# Editing a minibinder against SecA

The target is preprotein translocase subunit SecA from Bacillales, in a sequence that may cover just one domain.

Target sequence: MYAIHFFENKVKVLNQALRSIPSVDEDIKIKGRKGKVINVEQIEETLFHVYVEFEKLVDKNKAATKELGRKKKR

Starting binder, 78 residues: GPAERAAERRVLRELQRNDLSFRGVMRFALRKFREGALSPRSVRRVLRRYLNGDEQDTEDNREFIRMVMREVLREANQ

Modelled complex:
């Protein structure tokens, strides 16, 4: 049984207990957001950090606002 | 009650800020029980929320919580 902490960049988005460790390039879904595992880091024997890149689809105003802001600043 | 719910929220925030392994979560839960901050029932509630129980509630998450609670209840009976 492993403790898996999922991160989007530097933000922890999910904590789970898992019997297996996610693999790089594995498709995942966290709280309705589709993403892909981009890196897996072993921190301790039974503790892993899993880094995820989510699809750029608009999920809520926060995601849309962030995307719009960046485009206007480019 | 309300005081118990407030203690649960406080402990959940602390747990979420930490980067704990399975053993680390177990030690954290035992400490909160030993110092009287949480009852066993409150420990269980905090763990369920920590693992995002409503949205990502899996058999693995439930088994993890059961393993932690076994140790908490063992101490409660000593």
């Amino acid at each position: 049984m492993y403790a898996i902490h999922f991160f989007e960049n530097k933000v922890k988005v999910l904590n789970q207990a898992l019997r297996s460790i996610p693999s790089v390039d594995e498709d995942i879904k966290i709280k309705g957001r589709k993403g892909k595992v981009i890196n897996v880091e072993q921190i301790e024997e039974t503790l892993f950090h899993v880094y995820v890149e989510f699809e750029k689809l608009v999920d809520k105003n926060k995601a849309a606002t962030k995307e719009l802001g960046r485009k206007k600043k480019r | 009650g309300p005081a118990e719910r407030a203690a649960e929220r406080r402990v959940l925030r602390e747990l979420q800020r930490n980067d704990l392994s399975f053993r680390g979560v177990m030690r954290f839960a035992l400490r909160k029980f030993r110092e009287g901050a949480l009852s066993p029932r409150s420990v269980r509630r905090v763990l369920r929320r920590y693992l995002n129980g409503d949205e990502q509630d899996t058999e693995d998450n439930r088994e993890f919580i059961r393993m932690v609670m076994r140790e908490v209840l063992r101490e409660a009976n000593q």

Every structure and change in binding described here is a computed prediction rather than a measurement.

## 1. p.Asp60Met

Binder Asp60, in helix 4, rests against target Leu18 and Arg19, making a salt bridge with Arg19 and a hydrogen bond to its backbone. After p.Asp60Met, the binder is predicted to lose affinity relative to the starting design, the current lead.

The variant has no reliably modelled binding position. Methionine is uncharged, so the missing salt bridge is a likely cause.

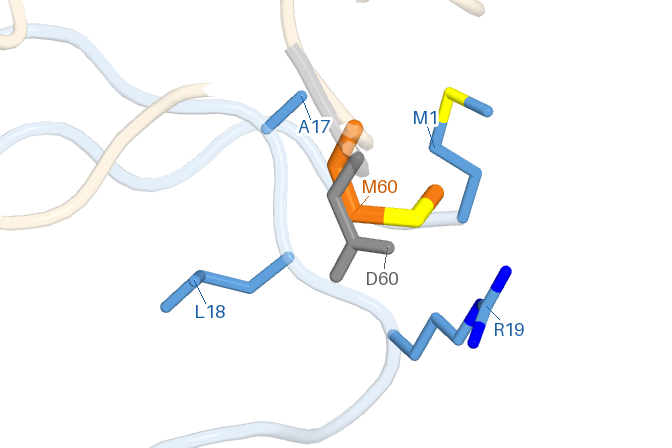
The p.Asp60Met site, with the old side chain gray, the new one orange, and target residues, including Leu18 and Arg19, blue. Throughout, dashed lines are the polar contacts of just the one model drawn; the discussion ignores those that don't recur across predictions.

## 2. p.Gln56Gly

Binder Gln56 sits in a loop, touching target Leu14 and making a backbone hydrogen bond to target Gln16. Glycine here weakens predicted binding.

The resulting complex is uncertain. Removing the side chain probably costs the contact with target Leu14 and may loosen the loop.

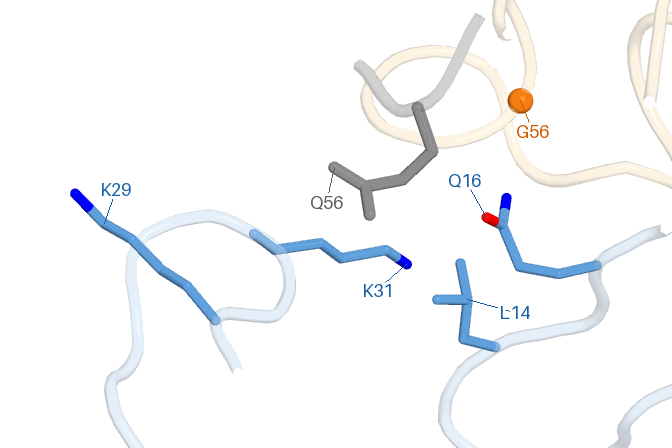
Binder p.Gln56Gly beside target Leu14 and Gln16.

## 3. p.Asn52Asp

Binder loop residue Asn52 only grazes target Leu14 and Asn15. With aspartate in its place, the design is expected to bind much like the current lead, and the edit is not kept.

Asp52 lies against target Leu14 and Lys31 and forms a salt bridge with the lysine. The cost of pulling water away from both charges may cancel that gain.

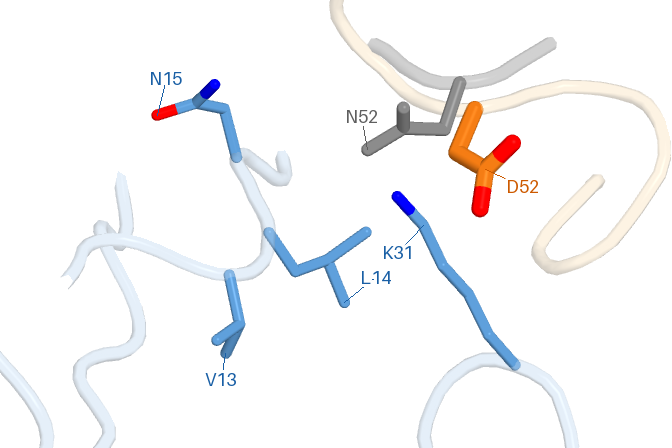
Binder p.Asn52Asp near target Leu14, Asn15 and Lys31.

## 4. p.Asp60Leu

Leucine replaces binder Asp60, the charged partner of target Arg19. With p.Asp60Leu, predicted affinity falls.

No dependable binding arrangement emerges. Leucine branches much as aspartate does but offers neither charge nor side-chain hydrogen bonds. Together with methionine, it suggests that hydrophobic contact cannot replace this polar pairing.

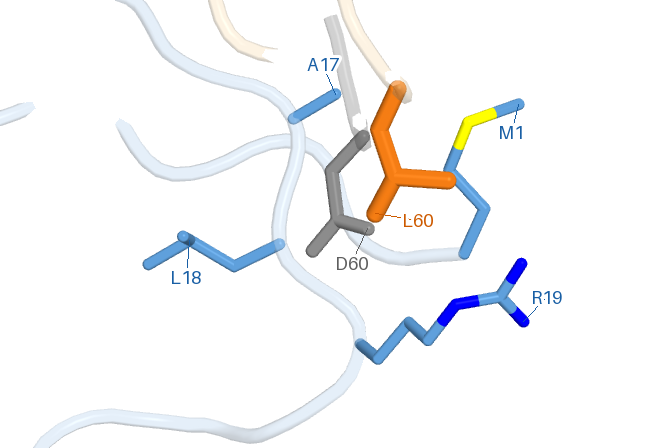
Binder p.Asp60Leu beside target Leu18 and Arg19.

## 5. p.Phe64Asp

Binder Phe64, a turn further along helix 4, leans on target Ala17. The aspartate variant has lower predicted affinity than the current lead.

Its placement on the target is unresolved. A short, charged side chain is probably a poor substitute for a ring covering alanine's nonpolar methyl group.

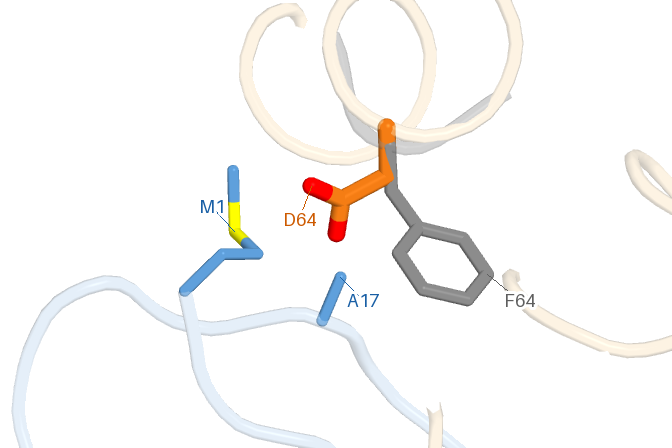
Binder p.Phe64Asp, overlaid on the earlier design's pose, with target Met1 and Ala17.

## 6. p.Tyr50Leu

Binder Tyr50, in helix 3, hydrogen-bonds to target His5 and rests on target Asn15. After p.Tyr50Leu, the binder shows a computed loss in affinity.

The new contacts cannot be assigned with confidence. Leucine lacks both the hydroxyl and the broad ring, and this edit alone cannot say which matters more.

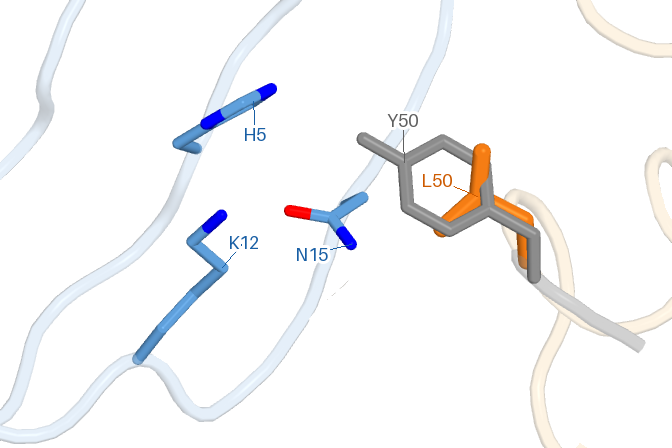
Binder p.Tyr50Leu with target His5, Lys12 and Asn15.

## 7. p.Ser21Tyr

Binder Ser21, in a loop, brushes target Ala3, Glu44, Thr46 and Leu47. Putting tyrosine here weakens modelled binding.

The variant settles into no convincing position. Serine's light contacts may mark a narrow gap with too little room for a ring.

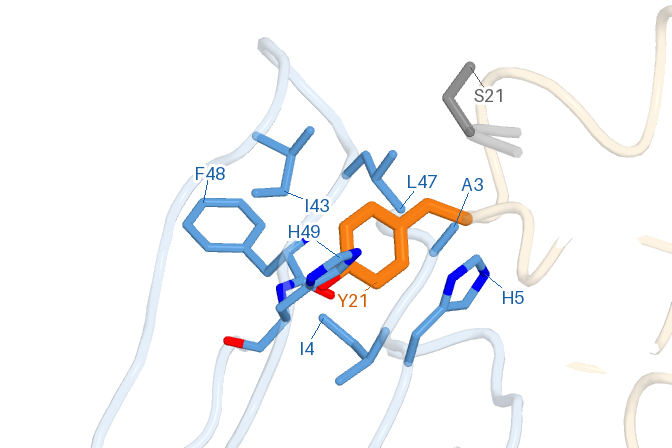
Binder p.Ser21Tyr, overlaid on the earlier design's pose, near target Ala3, His5, Ile43 and Leu47.

## 8. p.Ser21Phe

Phenylalanine now replaces the same binder serine, close to target Ala3 and Leu47. This design is predicted to bind more loosely than the current lead.

Again the complex is poorly defined. Rings with and without a hydroxyl both lose ground, which points to bulk as the likely problem.

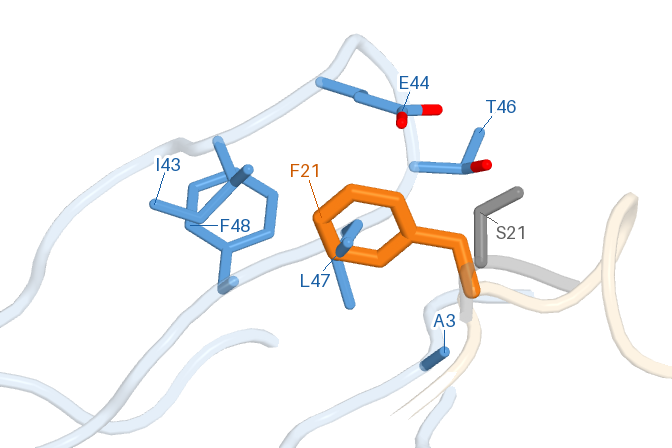
Binder p.Ser21Phe, overlaid on the earlier design's pose, near target Ala3, Glu44, Thr46 and Leu47.

## 9. p.Glu63Leu

Binder Glu63, in helix 4, touches target Met1. With p.Glu63Leu, predicted affinity stays about where it was, so the current lead stands.

Leu63 contacts target Met1 and Arg19, while binder Leu51 and Asn61 gain hydrogen bonds to target Gln16. Glutamate's charge appears dispensable, though the contacts do not explain why these additions bring no benefit.

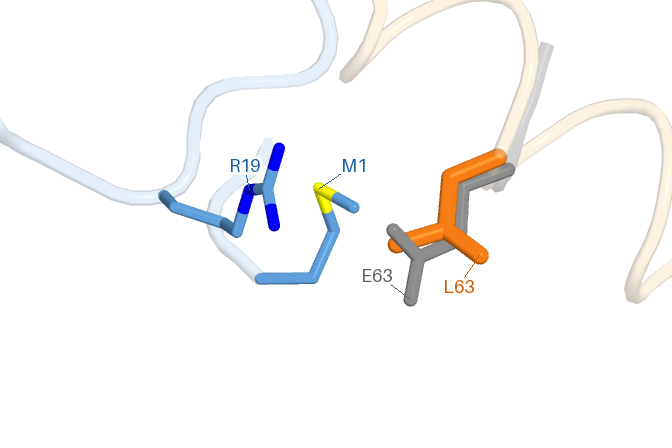
Binder p.Glu63Leu with target Met1 and Arg19.

## 10. p.Leu20Tyr

Binder loop residue Leu20 makes a backbone hydrogen bond to target His5. The tyrosine variant has similar predicted affinity to the current lead and is set aside.

Tyr20 keeps that bond, although neighbouring binder Asp19 loses its packing against target His49. An interaction made through the backbone plausibly leaves some freedom in the side chain.

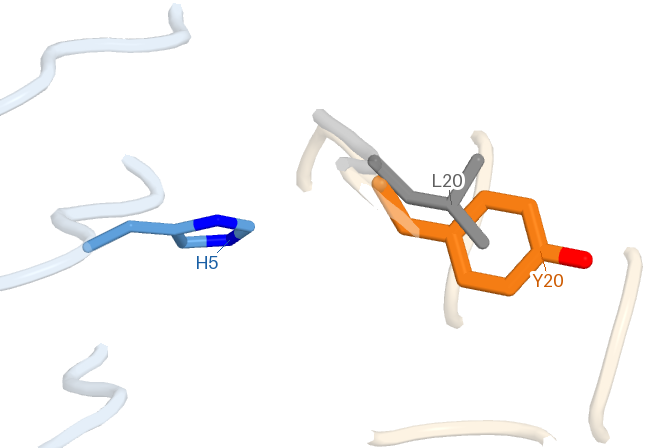
Binder p.Leu20Tyr beside target His5.

## 11. p.Gln56Asp

Aspartate replaces binder Gln56, the loop residue that meets target Leu14 and Gln16. After this edit, the binder is expected to lose affinity.

No trustworthy docking results. Like glycine, aspartate may be too short to cover target Leu14, and its charge would suit that greasy surface poorly.

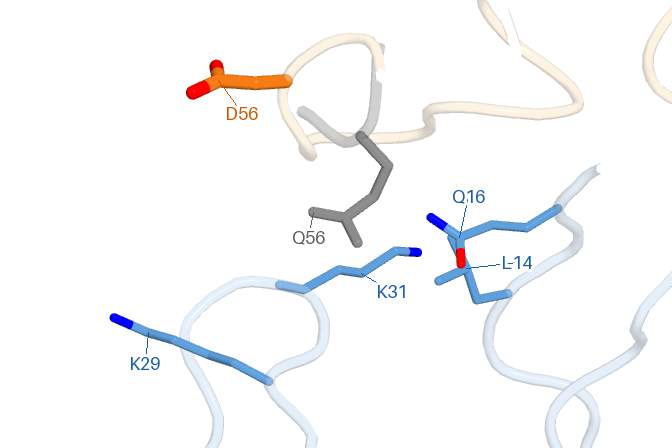
Binder p.Gln56Asp near target Leu14 and Gln16.

## 12. p.Asp19Val

Binder loop residue Asp19 hydrogen-bonds to target His5 and His49 and sits snugly against the latter. Valine here weakens predicted binding.

The bound arrangement is unclear. Valine's side chain cannot accept hydrogen bonds, so it probably leaves both histidines without their partner.

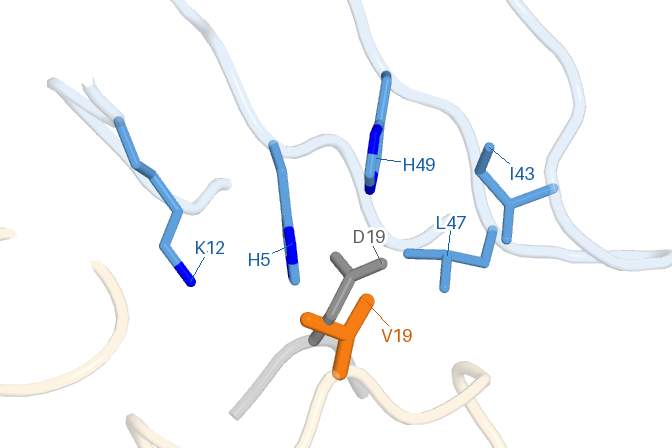
Binder p.Asp19Val with target His5, Lys12 and His49.

## 13. p.Phe22Leu

Binder Phe22, in helix 2, makes only glancing contact with target Ala3 and Thr46. With leucine, the design is predicted to bind far more tightly, and it becomes the current lead.

Leu22 nestles against target Met1, Tyr2, Ala3 and Ala17. Elsewhere, binder Leu51 gains a backbone hydrogen bond to target Gln16, and binder Asp19 loses its packing against target His49. The smaller, branched side chain seems to fit a largely nonpolar patch that the rigid ring could not settle into.

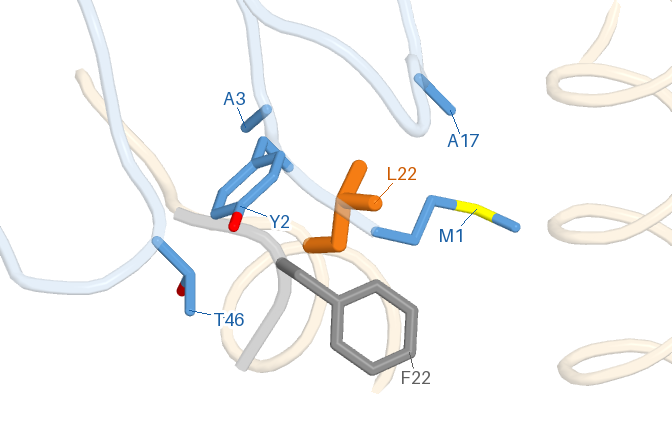
Binder p.Phe22Leu among target Met1, Tyr2, Ala3, Ala17 and Thr46.

## 14. p.Asn52Gly

In the current lead, binder loop residue Asn52 lies against target Leu14. With p.Asn52Gly, predicted affinity rises, and the edit joins p.Phe22Leu in the current lead.

Gly52 only skims target Leu14 and Asn15. Binder Asn18 gains a backbone hydrogen bond to target Lys12, while hydrogen bonds from binder Tyr50 to target His5 and from binder Gln56 to the target Lys29 backbone disappear. These contacts do not readily explain the gain. Glycine may permit a loop shape less accessible to asparagine or aspartate.

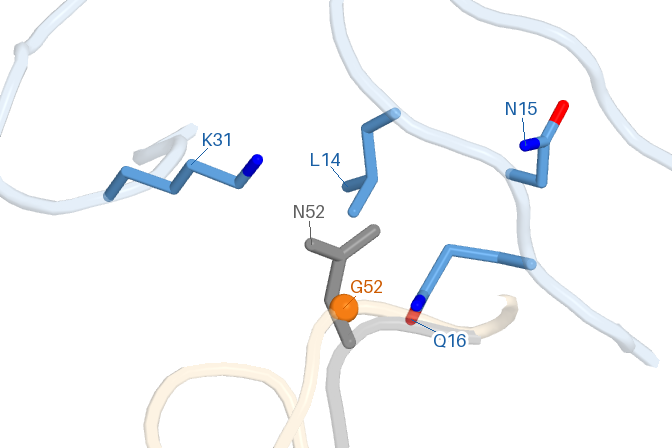
Binder p.Asn52Gly beside target Leu14 and Asn15.

## 15. p.Tyr50Trp

Binder Tyr50 now rests on target Asn15 and makes a backbone hydrogen bond to it. The tryptophan variant has similar computed affinity, so tyrosine stays.

Trp50 preserves both interactions and also touches target His5. Binder Asp19 trades its hydrogen bond to that histidine for a salt bridge with target Lys12 and packing against target His49. Given the earlier leucine result, an aromatic ring probably matters more here than a hydroxyl.

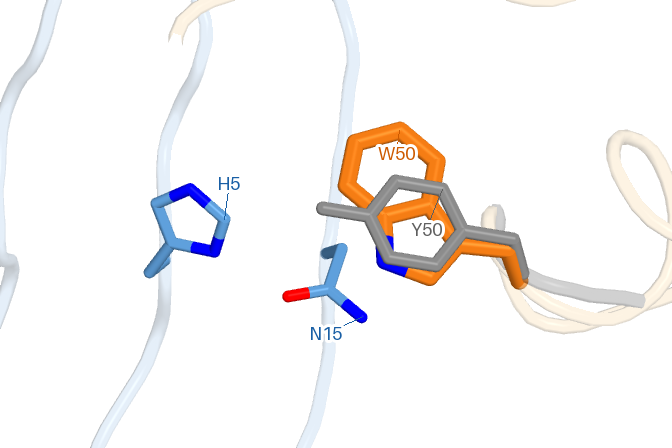
Binder p.Tyr50Trp with target His5 and Asn15.

## 16. p.Gln56Trp

Binder Gln56 contacts target Leu14 in the current lead. After p.Gln56Trp, predicted affinity is roughly level, and glutamine is retained.

Trp56 spreads across target Leu14, Gln16 and Ile28, and binder Glu55 gains a hydrogen bond to the target Lys31 backbone. Set beside glycine and aspartate, this suggests that the position needs enough reach to cover target Leu14, with little reward for more.

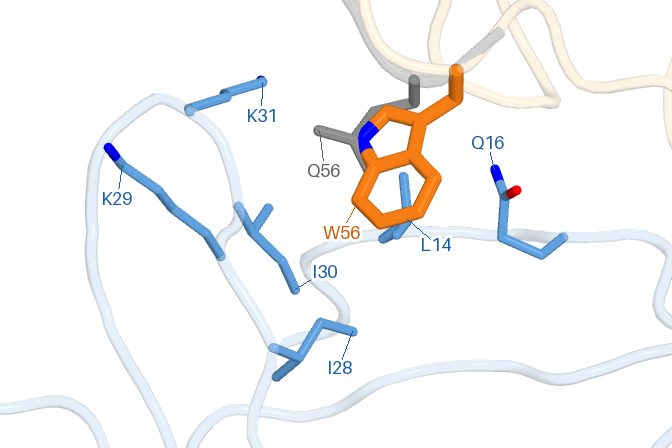
Binder p.Gln56Trp near target Leu14, Gln16 and Ile28.

## 17. p.Glu63Phe

Phenylalanine replaces binder Glu63, which still touches target Met1. The edit leaves modelled binding essentially as is and is not carried forward.

Phe63 reaches target Met1 and Arg19, just as leucine did. The position may lie at the rim of the interface, where side-chain identity matters less.

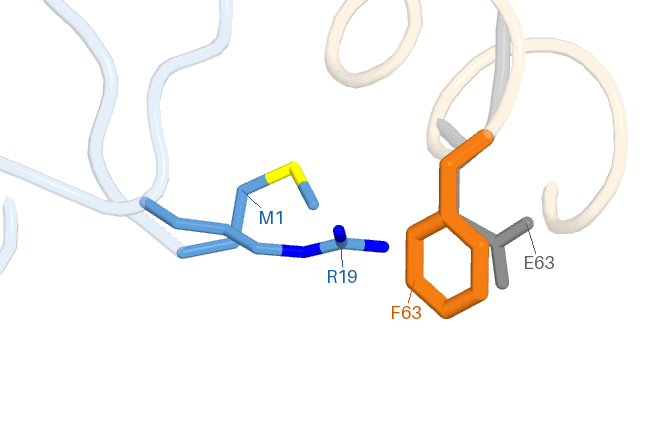
Binder p.Glu63Phe beside target Met1 and Arg19.

## 18. p.Glu55Asp

Binder loop residue Glu55 lies along target Lys31. With aspartate, the design is expected to bind about as tightly as the current lead, which stays in place.

The shorter Asp55 hardly reaches the lysine. Either that close contact contributes little, or keeping a negative charge nearby is enough.

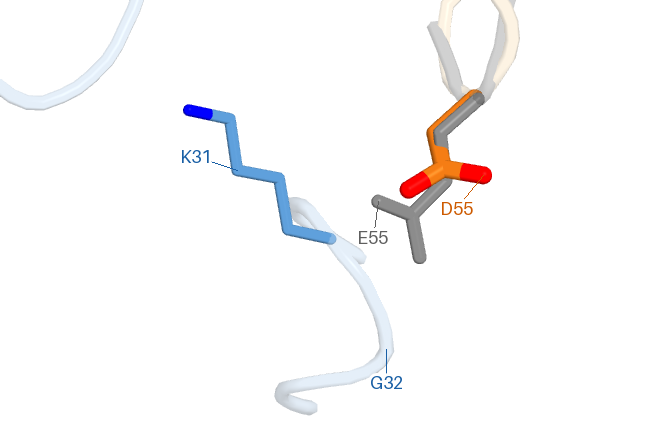
Binder p.Glu55Asp with target Lys31 and Gly32.

## 19. p.Tyr50Gln

Glutamine replaces binder Tyr50, which meets target Asn15 through packing and a backbone hydrogen bond. With p.Tyr50Gln, predicted affinity falls, and the edit is dropped.

Gln50 makes only faint contact with target Asn15. Both polar glutamine and nonpolar leucine fall short where tryptophan holds level, so a broad aromatic surface is the likely requirement.

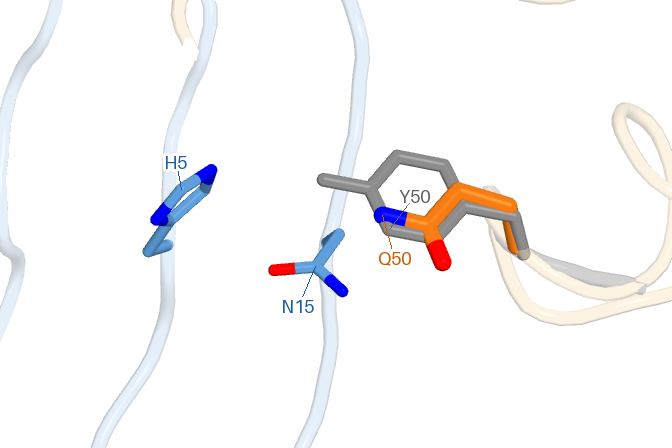
Binder p.Tyr50Gln near target His5 and Asn15.

## The final design and what the target favors

The best design overall is design 14, carrying p.Phe22Leu + p.Asn52Gly. It is predicted to bind far better than the start, with a confidently modelled interface.

Final sequence: GPAERAAERRVLRELQRNDLSLRGVMRFALRKFREGALSPRSVRRVLRRYLGGDEQDTEDNREFIRMVMREVLREANQ

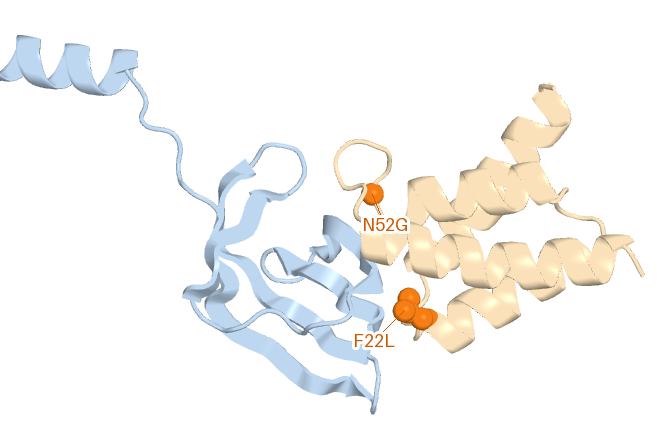
The final complex, with the target pale blue, the binder pale orange, and the p.Phe22Leu + p.Asn52Gly sites as orange spheres.

The predictions favor well-fitted nonpolar contacts supported by polar anchors. The largest gain comes from leucine at binder position 22, against target Met1, Tyr2, Ala3 and Ala17. Binder Phe64 covers that last alanine too. Binder position 50 does best with an aromatic ring against target Asn15, position 56 with a side chain long enough to cover target Leu14, and position 52 with glycine.

The favored polar anchors are two binder aspartates: Asp19 facing target His5 and His49, and Asp60 facing target Arg19. Hydrogen bonds involving the backbone fill out the modelled interface, linking binder Gln16 and Asn18 to target Lys12, binder Leu20 to target His5, and binder Tyr50, Leu51 and Asn61 to target Asn15, Gln16 and Ala17, respectively.

On the binder, the predictions argue against hydrophobic replacements for either aspartate, bulky rings at 21, phenylalanine at 22, leucine or glutamine at 50, short residues at 56 and aspartate at 64. Positions 20, 55 and 63 tolerate the edits tried without improving, and extra contacts alone are no assurance of tighter predicted binding.